Researcher: The target is an antibiotic biosynthesis monooxygenase from Pseudonocardiaceae: MAVRMTLTMQVGTTDADEFITRCRPAADYAATVEGCLGQAITARDLADGVTEFVITSDWTDRESFHRFETSEEQDRVTAPLAALRRSARMELAEIGAQQ

The starting design is an 88-residue minibinder: MRFPIIIQFRVKEPVSEEVIEELRRIAEEAERKYPDLVKVVVIGSFENGSYTLKVIIEGEGALTEEEVEDLEEIAARMYKLVLDEILS

The predicted pose of the binder on its target:
Amino acid sequence: MAVRMTLTMQVGTTDADEFITRCRPAADYAATVEGCLGQAITARDLADGVTEFVITSDWTDRESFHRFETSEEQDRVTAPLAALRRSARMELAEIGAQQ
Amino acid sequence: MRFPIIIQFRVKEPVSEEVIEELRRIAEEAERKYPDLVKVVVIGSFENGSYTLKVIIEGEGALTEEEVEDLEEIAARMYKLVLDEILS
């Protein structure tokens, strides 16, 4: 069953350009991982100088996503994001037809 | 809204020309709907044994909240079009 990860993060708007730059290596790594089907990145300026980034990625199954999420490389490429983000929440949902 | 909106896929087999043509039609429609305010780029490439398909939506800060929501819906439609092909 295919799964969709939705990762919502908030950063200060003055950090938003740098944040998207730091997202690129993480997105590049995810694209190389077996089971990654596709990714989308959107961002929206909110009130109070906050910018909200939403990253969506789709995976062949939960197991492939879990291997990606727990990999050392994922930890390494995402570490620079932590310095800028003020919050993060992740959701995982099934998105495949059962046949 | 902060641009760009970025969609990308990396696949072992190229996405069909029908899907690529539909993506380009959607991109052209978006650019006509928001002339001089929106650019939509559809890029396909082949490297290291894989095909990469990118869709990048760039826009100006003059767009209203409703127009930005419309572009997000357009992006979601483009993403689903490719994903459905990949999963079929």

How does it sit?

Modeller: Its first strand pairs with the target strand running from Gln39 to Ala43, while its second helix lies against target Leu37, Gly38 and Asp58. All structures and outcomes here are computed, not measured.

Researcher: Binder Tyr79 packs against target Gly38, Gln39, Ala40 and Asp58, hydrogen-bonding to Asp58 and the Gly38 backbone. What does Y79S do?

Modeller: It is predicted to diminish binding sharply. No reliable pose emerges, probably because serine is too short to replace the ring's packing or its hydrogen bonds.

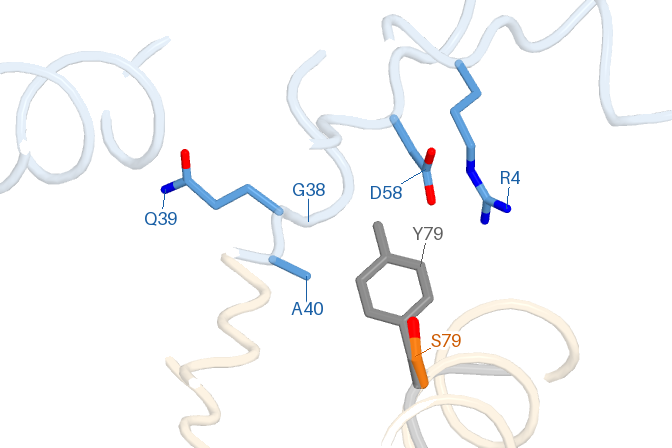
Y79S near target Arg4, Gly38, Gln39, Ala40 and Asp58, with the old side chain gray, the new one orange and target residues blue. Throughout, dashed lines are the polar contacts of just the one model drawn; a bond that most other predictions lack is treated as absent in the text.

Researcher: Binder Gln8 pairs backbones with target Gln39, and Leu87 grazes target Leu37. What about Q8A+L87P?

Modeller: That variant ranks lower, with no dependable pose. Proline may disturb the helix end, but the two effects cannot be separated.

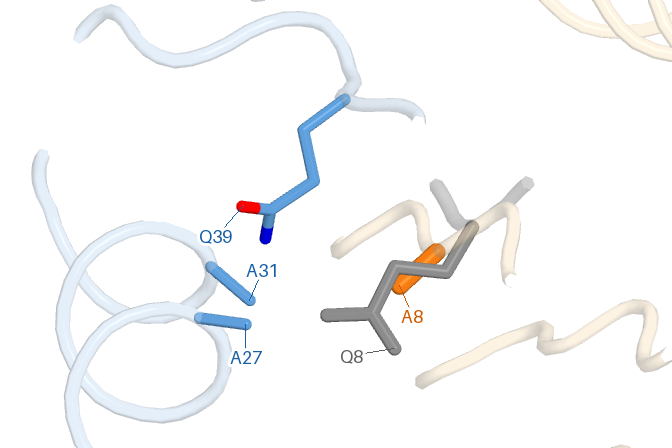
Q8A near target Ala27, Ala31 and Gln39.

Researcher: Next is R2E+F9L+I86M. Binder Arg2 contacts target Ala16 and Ala43 and forms salt bridges with Asp17 and Asp45. Phe9 rests on target Leu37 and Gly38, and Ile86 brushes that leucine.

Modeller: The combination is predicted to be strongly deleterious, and its placement is uncertain. Glutamate facing two aspartates could be repelled, though the other changes may contribute.

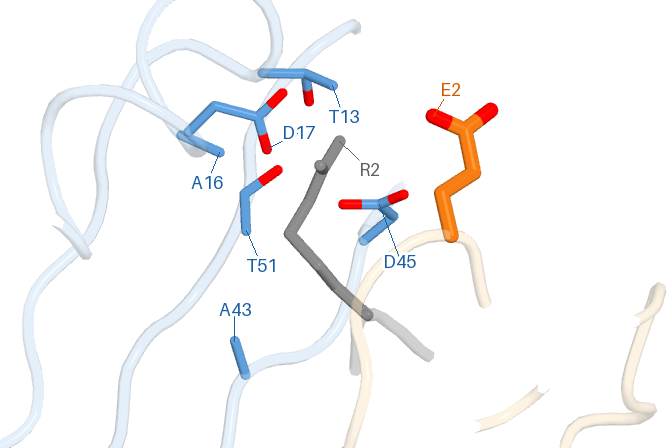
R2E laid onto the earlier pose, near target Ala16, Asp17, Ala43 and Asp45.

Researcher: What about Q8L alone, where the glutamine pairs with target Gln39?

Modeller: It is predicted to boost binding and becomes the incumbent. Leu8 keeps the backbone bond, and both it and binder Arg10 now touch target Ala31. Leucine plausibly suits this small nonpolar helix surface.

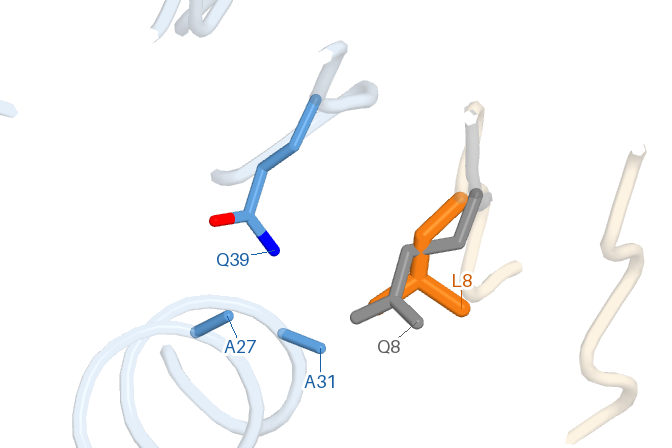
Q8L near target Ala27, Ala31 and Gln39.

Researcher: Binder Glu69 makes only marginal contact with target Arg44. How does E69D fare?

Modeller: It ranks far higher and is carried forward. Asp69 forms a salt bridge with Arg44, so the shorter side chain seems to position the same charge better.

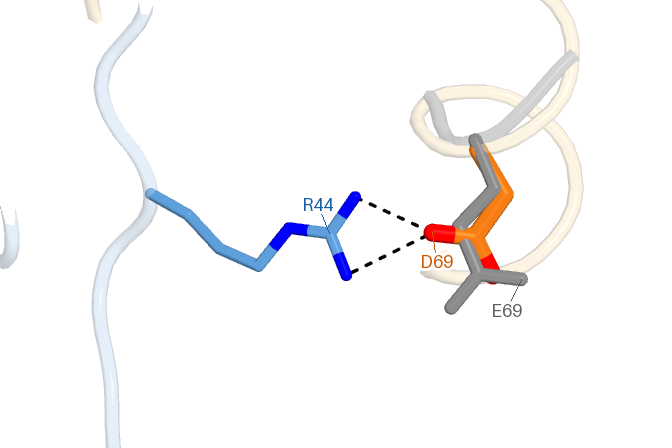
E69D beside target Arg44.

Researcher: Now F3I+L8F. Binder Phe3 lies against target Ala16, Asp17, Ile20, Ala43 and Phe53, while Leu8 touches target Ala31 and pairs with Gln39.

Modeller: Predicted binding falls steeply. Ile3 has no stable contact and Phe8 only skims Gln39. Binder Phe9 also loses target Leu37, and Tyr79 loses target Ala40. The ring at position 8 may be too bulky, but neither change is isolated.

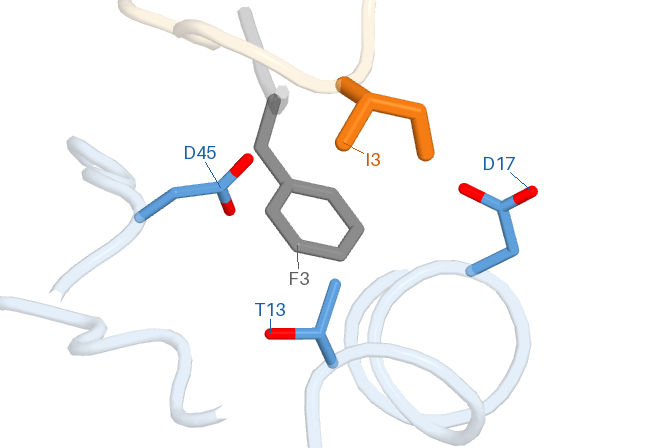
F3I near target Thr13, Asp17 and Asp45, with the old binder laid onto the new pose.

Researcher: And I6E+V11A? Binder Ile6 pairs backbones with target Ile41, and Val11 lightly touches target Leu37.

Modeller: This ranks lower, and the pose changes. Glu6 pairs with target Ala88 and Met90 and contacts Arg89, while Ala11 meets target Glu94. The original site may accommodate the added charge poorly.

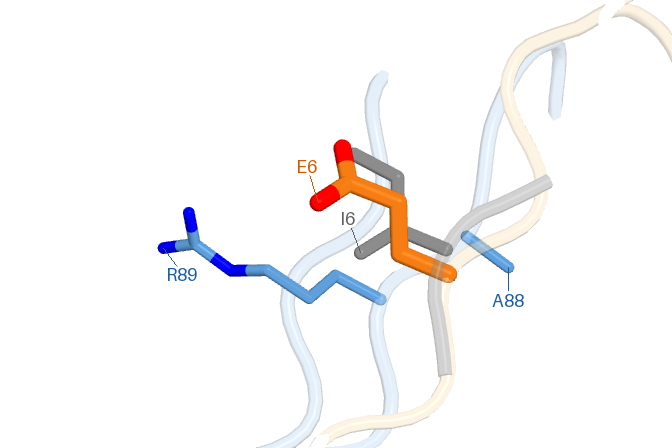
I6E near target Ala88 and Arg89, with the old binder laid onto the new pose.

Researcher: Binder Phe9 covers target Leu37 and Gly38, and Ser88 has no lasting contact. What happens with F9V+S88L?

Modeller: The pair is predicted to be highly deleterious. Val9 scarcely reaches either residue and Leu88 finds no partner, although binder Tyr79 gains a hydrogen bond to the target Gln39 backbone. Lost ring packing is a likely cause.

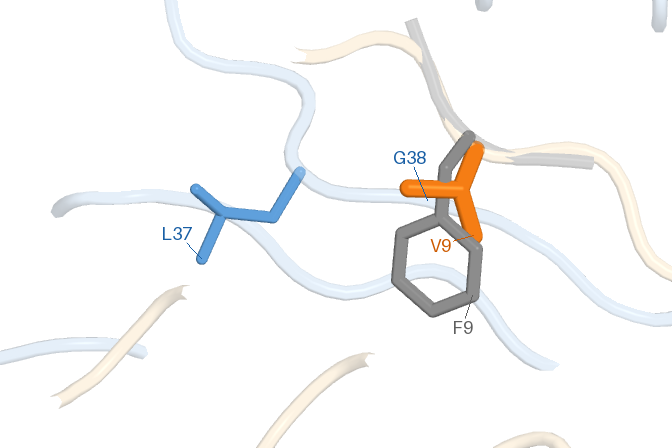
F9V near target Leu37 and Gly38.

Researcher: Binder Pro4 just brushes target Ile41. What does P4E do?

Modeller: It is predicted to be neutral, so the incumbent stays. Glu4, which has the backbone NH that proline lacks, pairs with target Ala43, and binder Met1 and Arg2 gain contacts with target Asp45. However, binder Phe3 loses target Ala16, Asp17 and Ile20, perhaps cancelling the gain.

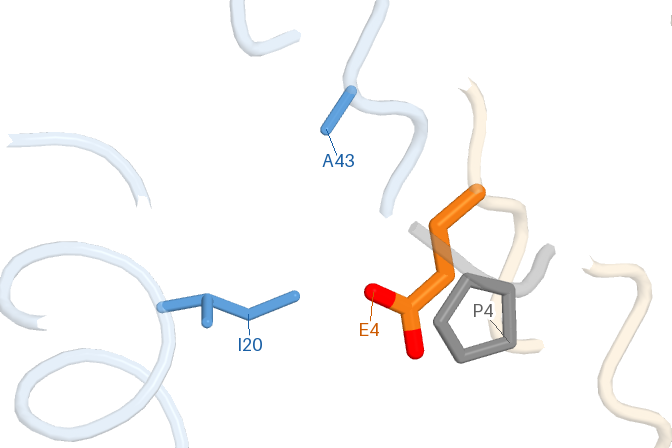
P4E near target Ile20 and Ala43.

Researcher: And I86Y, where the binder's isoleucine grazes target Leu37?

Modeller: It ranks far lower. Tyr86 holds no contact, binder Phe3 loses target Phe53, and binder Arg10 gains target Thr32. These shifts do not readily explain so large a drop.

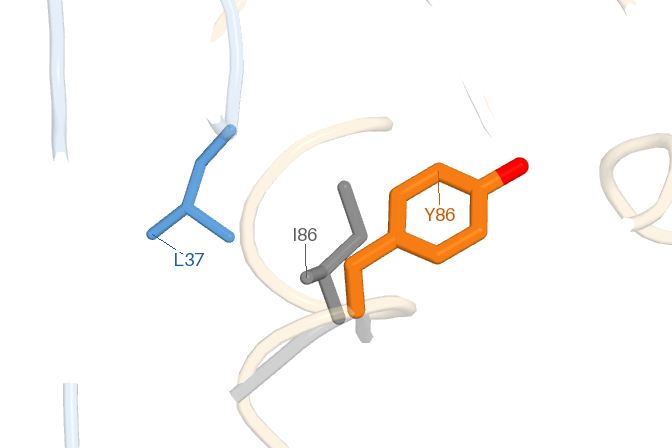
I86Y near target Leu37.

Researcher: F9L+D69Q replaces the binder's ring on target Leu37 and Gly38, and its salt bridge partner for target Arg44. What follows?

Modeller: It is predicted to diminish binding greatly. Leu9 only skims target Gln39, uncharged Gln69 has no steady partner, and binder Tyr79 loses target Ala40. Either change could be responsible.

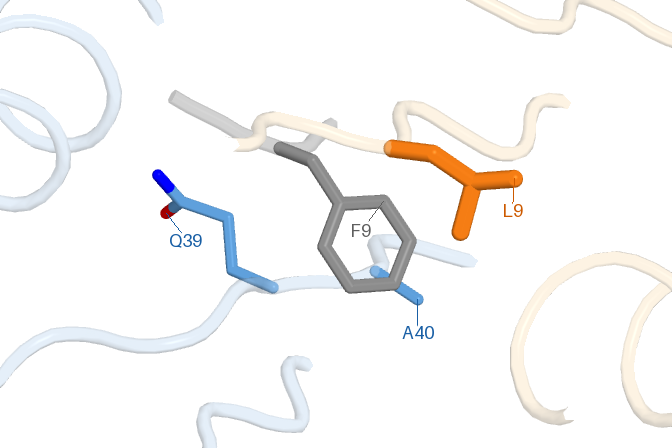
F9L near target Gln39 and Ala40, with the old binder laid onto the new pose.

Researcher: What about F3I+E60D? Binder Phe3 contacts target Ala16, Asp17, Ile20, Ala43 and Phe53, whereas Glu60 has no regular partner.

Modeller: This is predicted to be beneficial and becomes the incumbent. Ile3 keeps all those contacts except Asp17, and Asp60 stays unengaged. Binder Leu8 gains target Ala27, and Leu87 settles on target Leu37. Credit cannot be assigned, but isoleucine appears tolerated, casting suspicion on Phe8 in F3I+L8F.

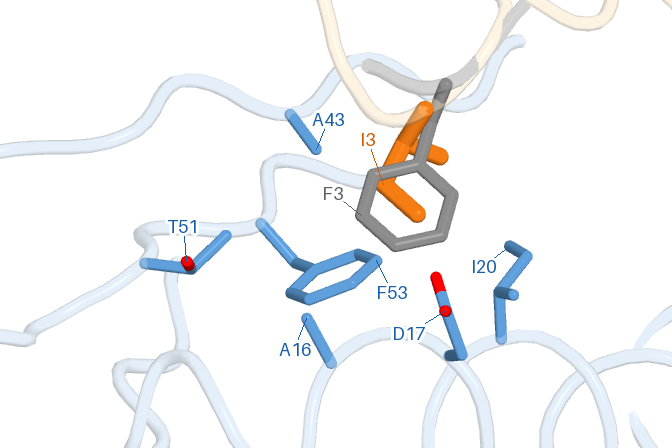
F3I near target Ala16, Asp17, Ile20, Ala43 and Phe53.

Researcher: Binder Asp69 forms the salt bridge with target Arg44. What about D69A?

Modeller: The predicted loss of binding is large. Ala69 makes no stable contact, and binder Leu83 leaves target Asp58. This lone change supports the importance of the charge pair.

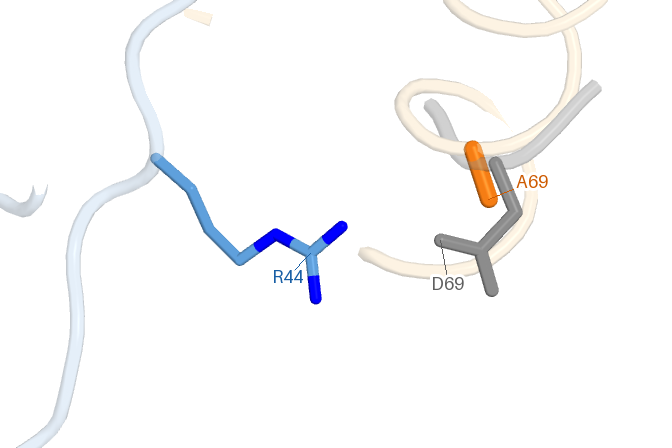
D69A near target Arg44.

Researcher: Next is I3R+L8E. Binder Ile3 rests on target Ala16, Ile20, Ala43 and Phe53. Leu8 lies on target Ala27 and Ala31 and pairs with Gln39.

Modeller: The variant ranks much lower. Arg3 loses Ile20 but forms salt bridges with target Asp17 and Asp45, and binder Glu65 gains one with target Arg44. Glu8 keeps its backbone bond, yet loses both alanines and sits near target Asp28. Repulsion and lost packing may outweigh the new bridges.

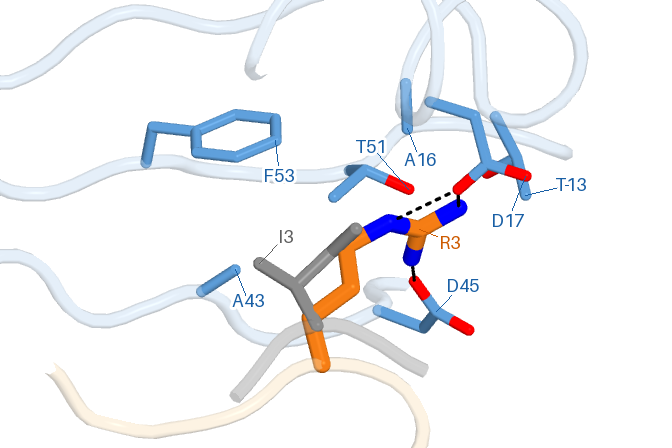
I3R near target Ala16, Asp17, Ala43, Asp45 and Phe53.

Researcher: And F9T+D69W, with binder Phe9 on target Leu37 and Gly38, and Asp69 bridging to target Arg44?

Modeller: It is predicted to be strongly deleterious. Thr9 retains only Gly38, Trp69 leans on Arg44 without a salt bridge, and binder Tyr79 loses target Ala40. Tryptophan's packing apparently cannot offset these losses.

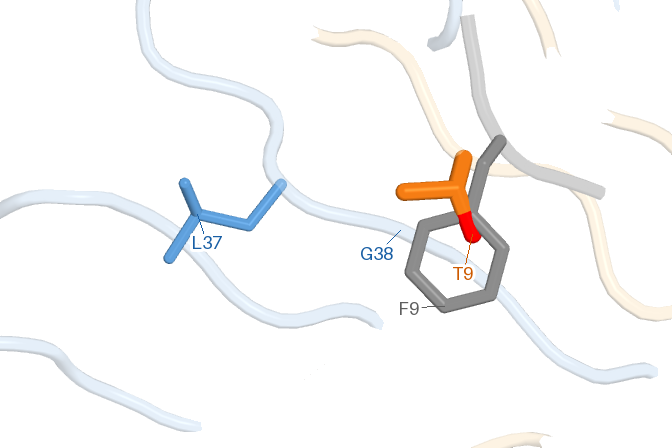
F9T near target Leu37 and Gly38.

Researcher: What about M1P+P4E+L37K? The binder's Met1 and its own Leu37 have no steady target contact, and Pro4 brushes target Ile41.

Modeller: It ranks higher and is kept. Glu4 pairs backbones with target Ala43, and binder Arg2 with target Asp45. Pro1 grazes Asp45, Lys37 has no partner, and binder Val68 meets target Arg44. Ile3 trades target Ile20, Ala43 and Phe53 for Thr42. Longer strand pairing may help, but P4E alone was predicted to be neutral earlier, so no single change earns the credit.

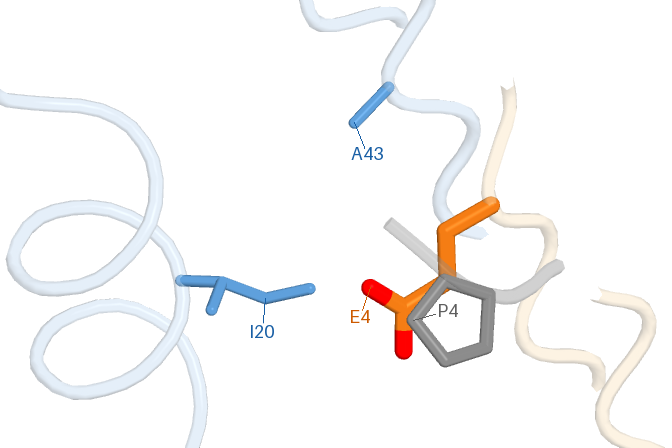
P4E near target Ile20 and Ala43.

Researcher: Which design is best overall?

Modeller: That last variant, which ranks far above the start and has a confidently predicted interface. It carries M1P+F3I+P4E+Q8L+L37K+E60D+E69D: PRIEIIILFRVKEPVSEEVIEELRRIAEEAERKYPDKVKVVVIGSFENGSYTLKVIIEGDGALTEEEVDDLEEIAARMYKLVLDEILS

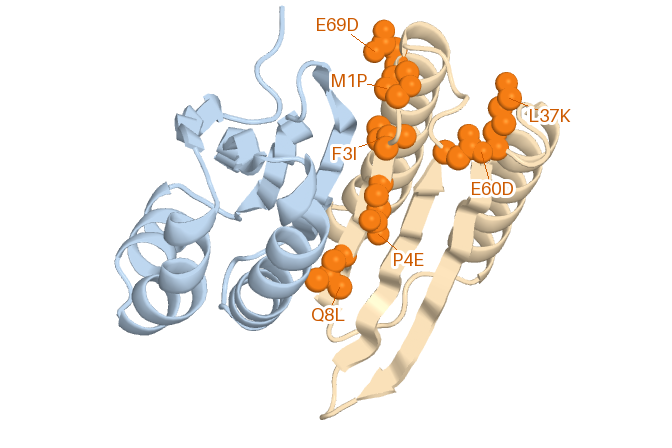
The final complex, with the target pale blue, the binder pale orange and side chains that differ from the start as orange spheres.

Researcher: What does this target want from a binder?

Modeller: The predictions favor a strand whose positions 2, 4, 6 and 8 pair with the backbones of target Asp45, Ala43, Ile41 and Gln39. Along it, they favor Arg2 beside target Asp45, nonpolar side chains at 3 and 6, leucine at 8 against the target's alanine-rich helix, and Phe9 over target Leu37 and Gly38.

On the binder's helix, they favor Tyr79 reaching target Gly38 and Asp58, and a short acidic side chain at 69 facing target Arg44, joined by Glu72 in the final model. Leu83 and Leu87 add packing on target Leu37.

The clearest things to avoid are serine at 79, losing the charge at 69 and tyrosine at 86. Smaller side chains at 9, acids at 2, 6 or 8, and a ring at 8 also look unfavorable, though that evidence comes only from combined changes.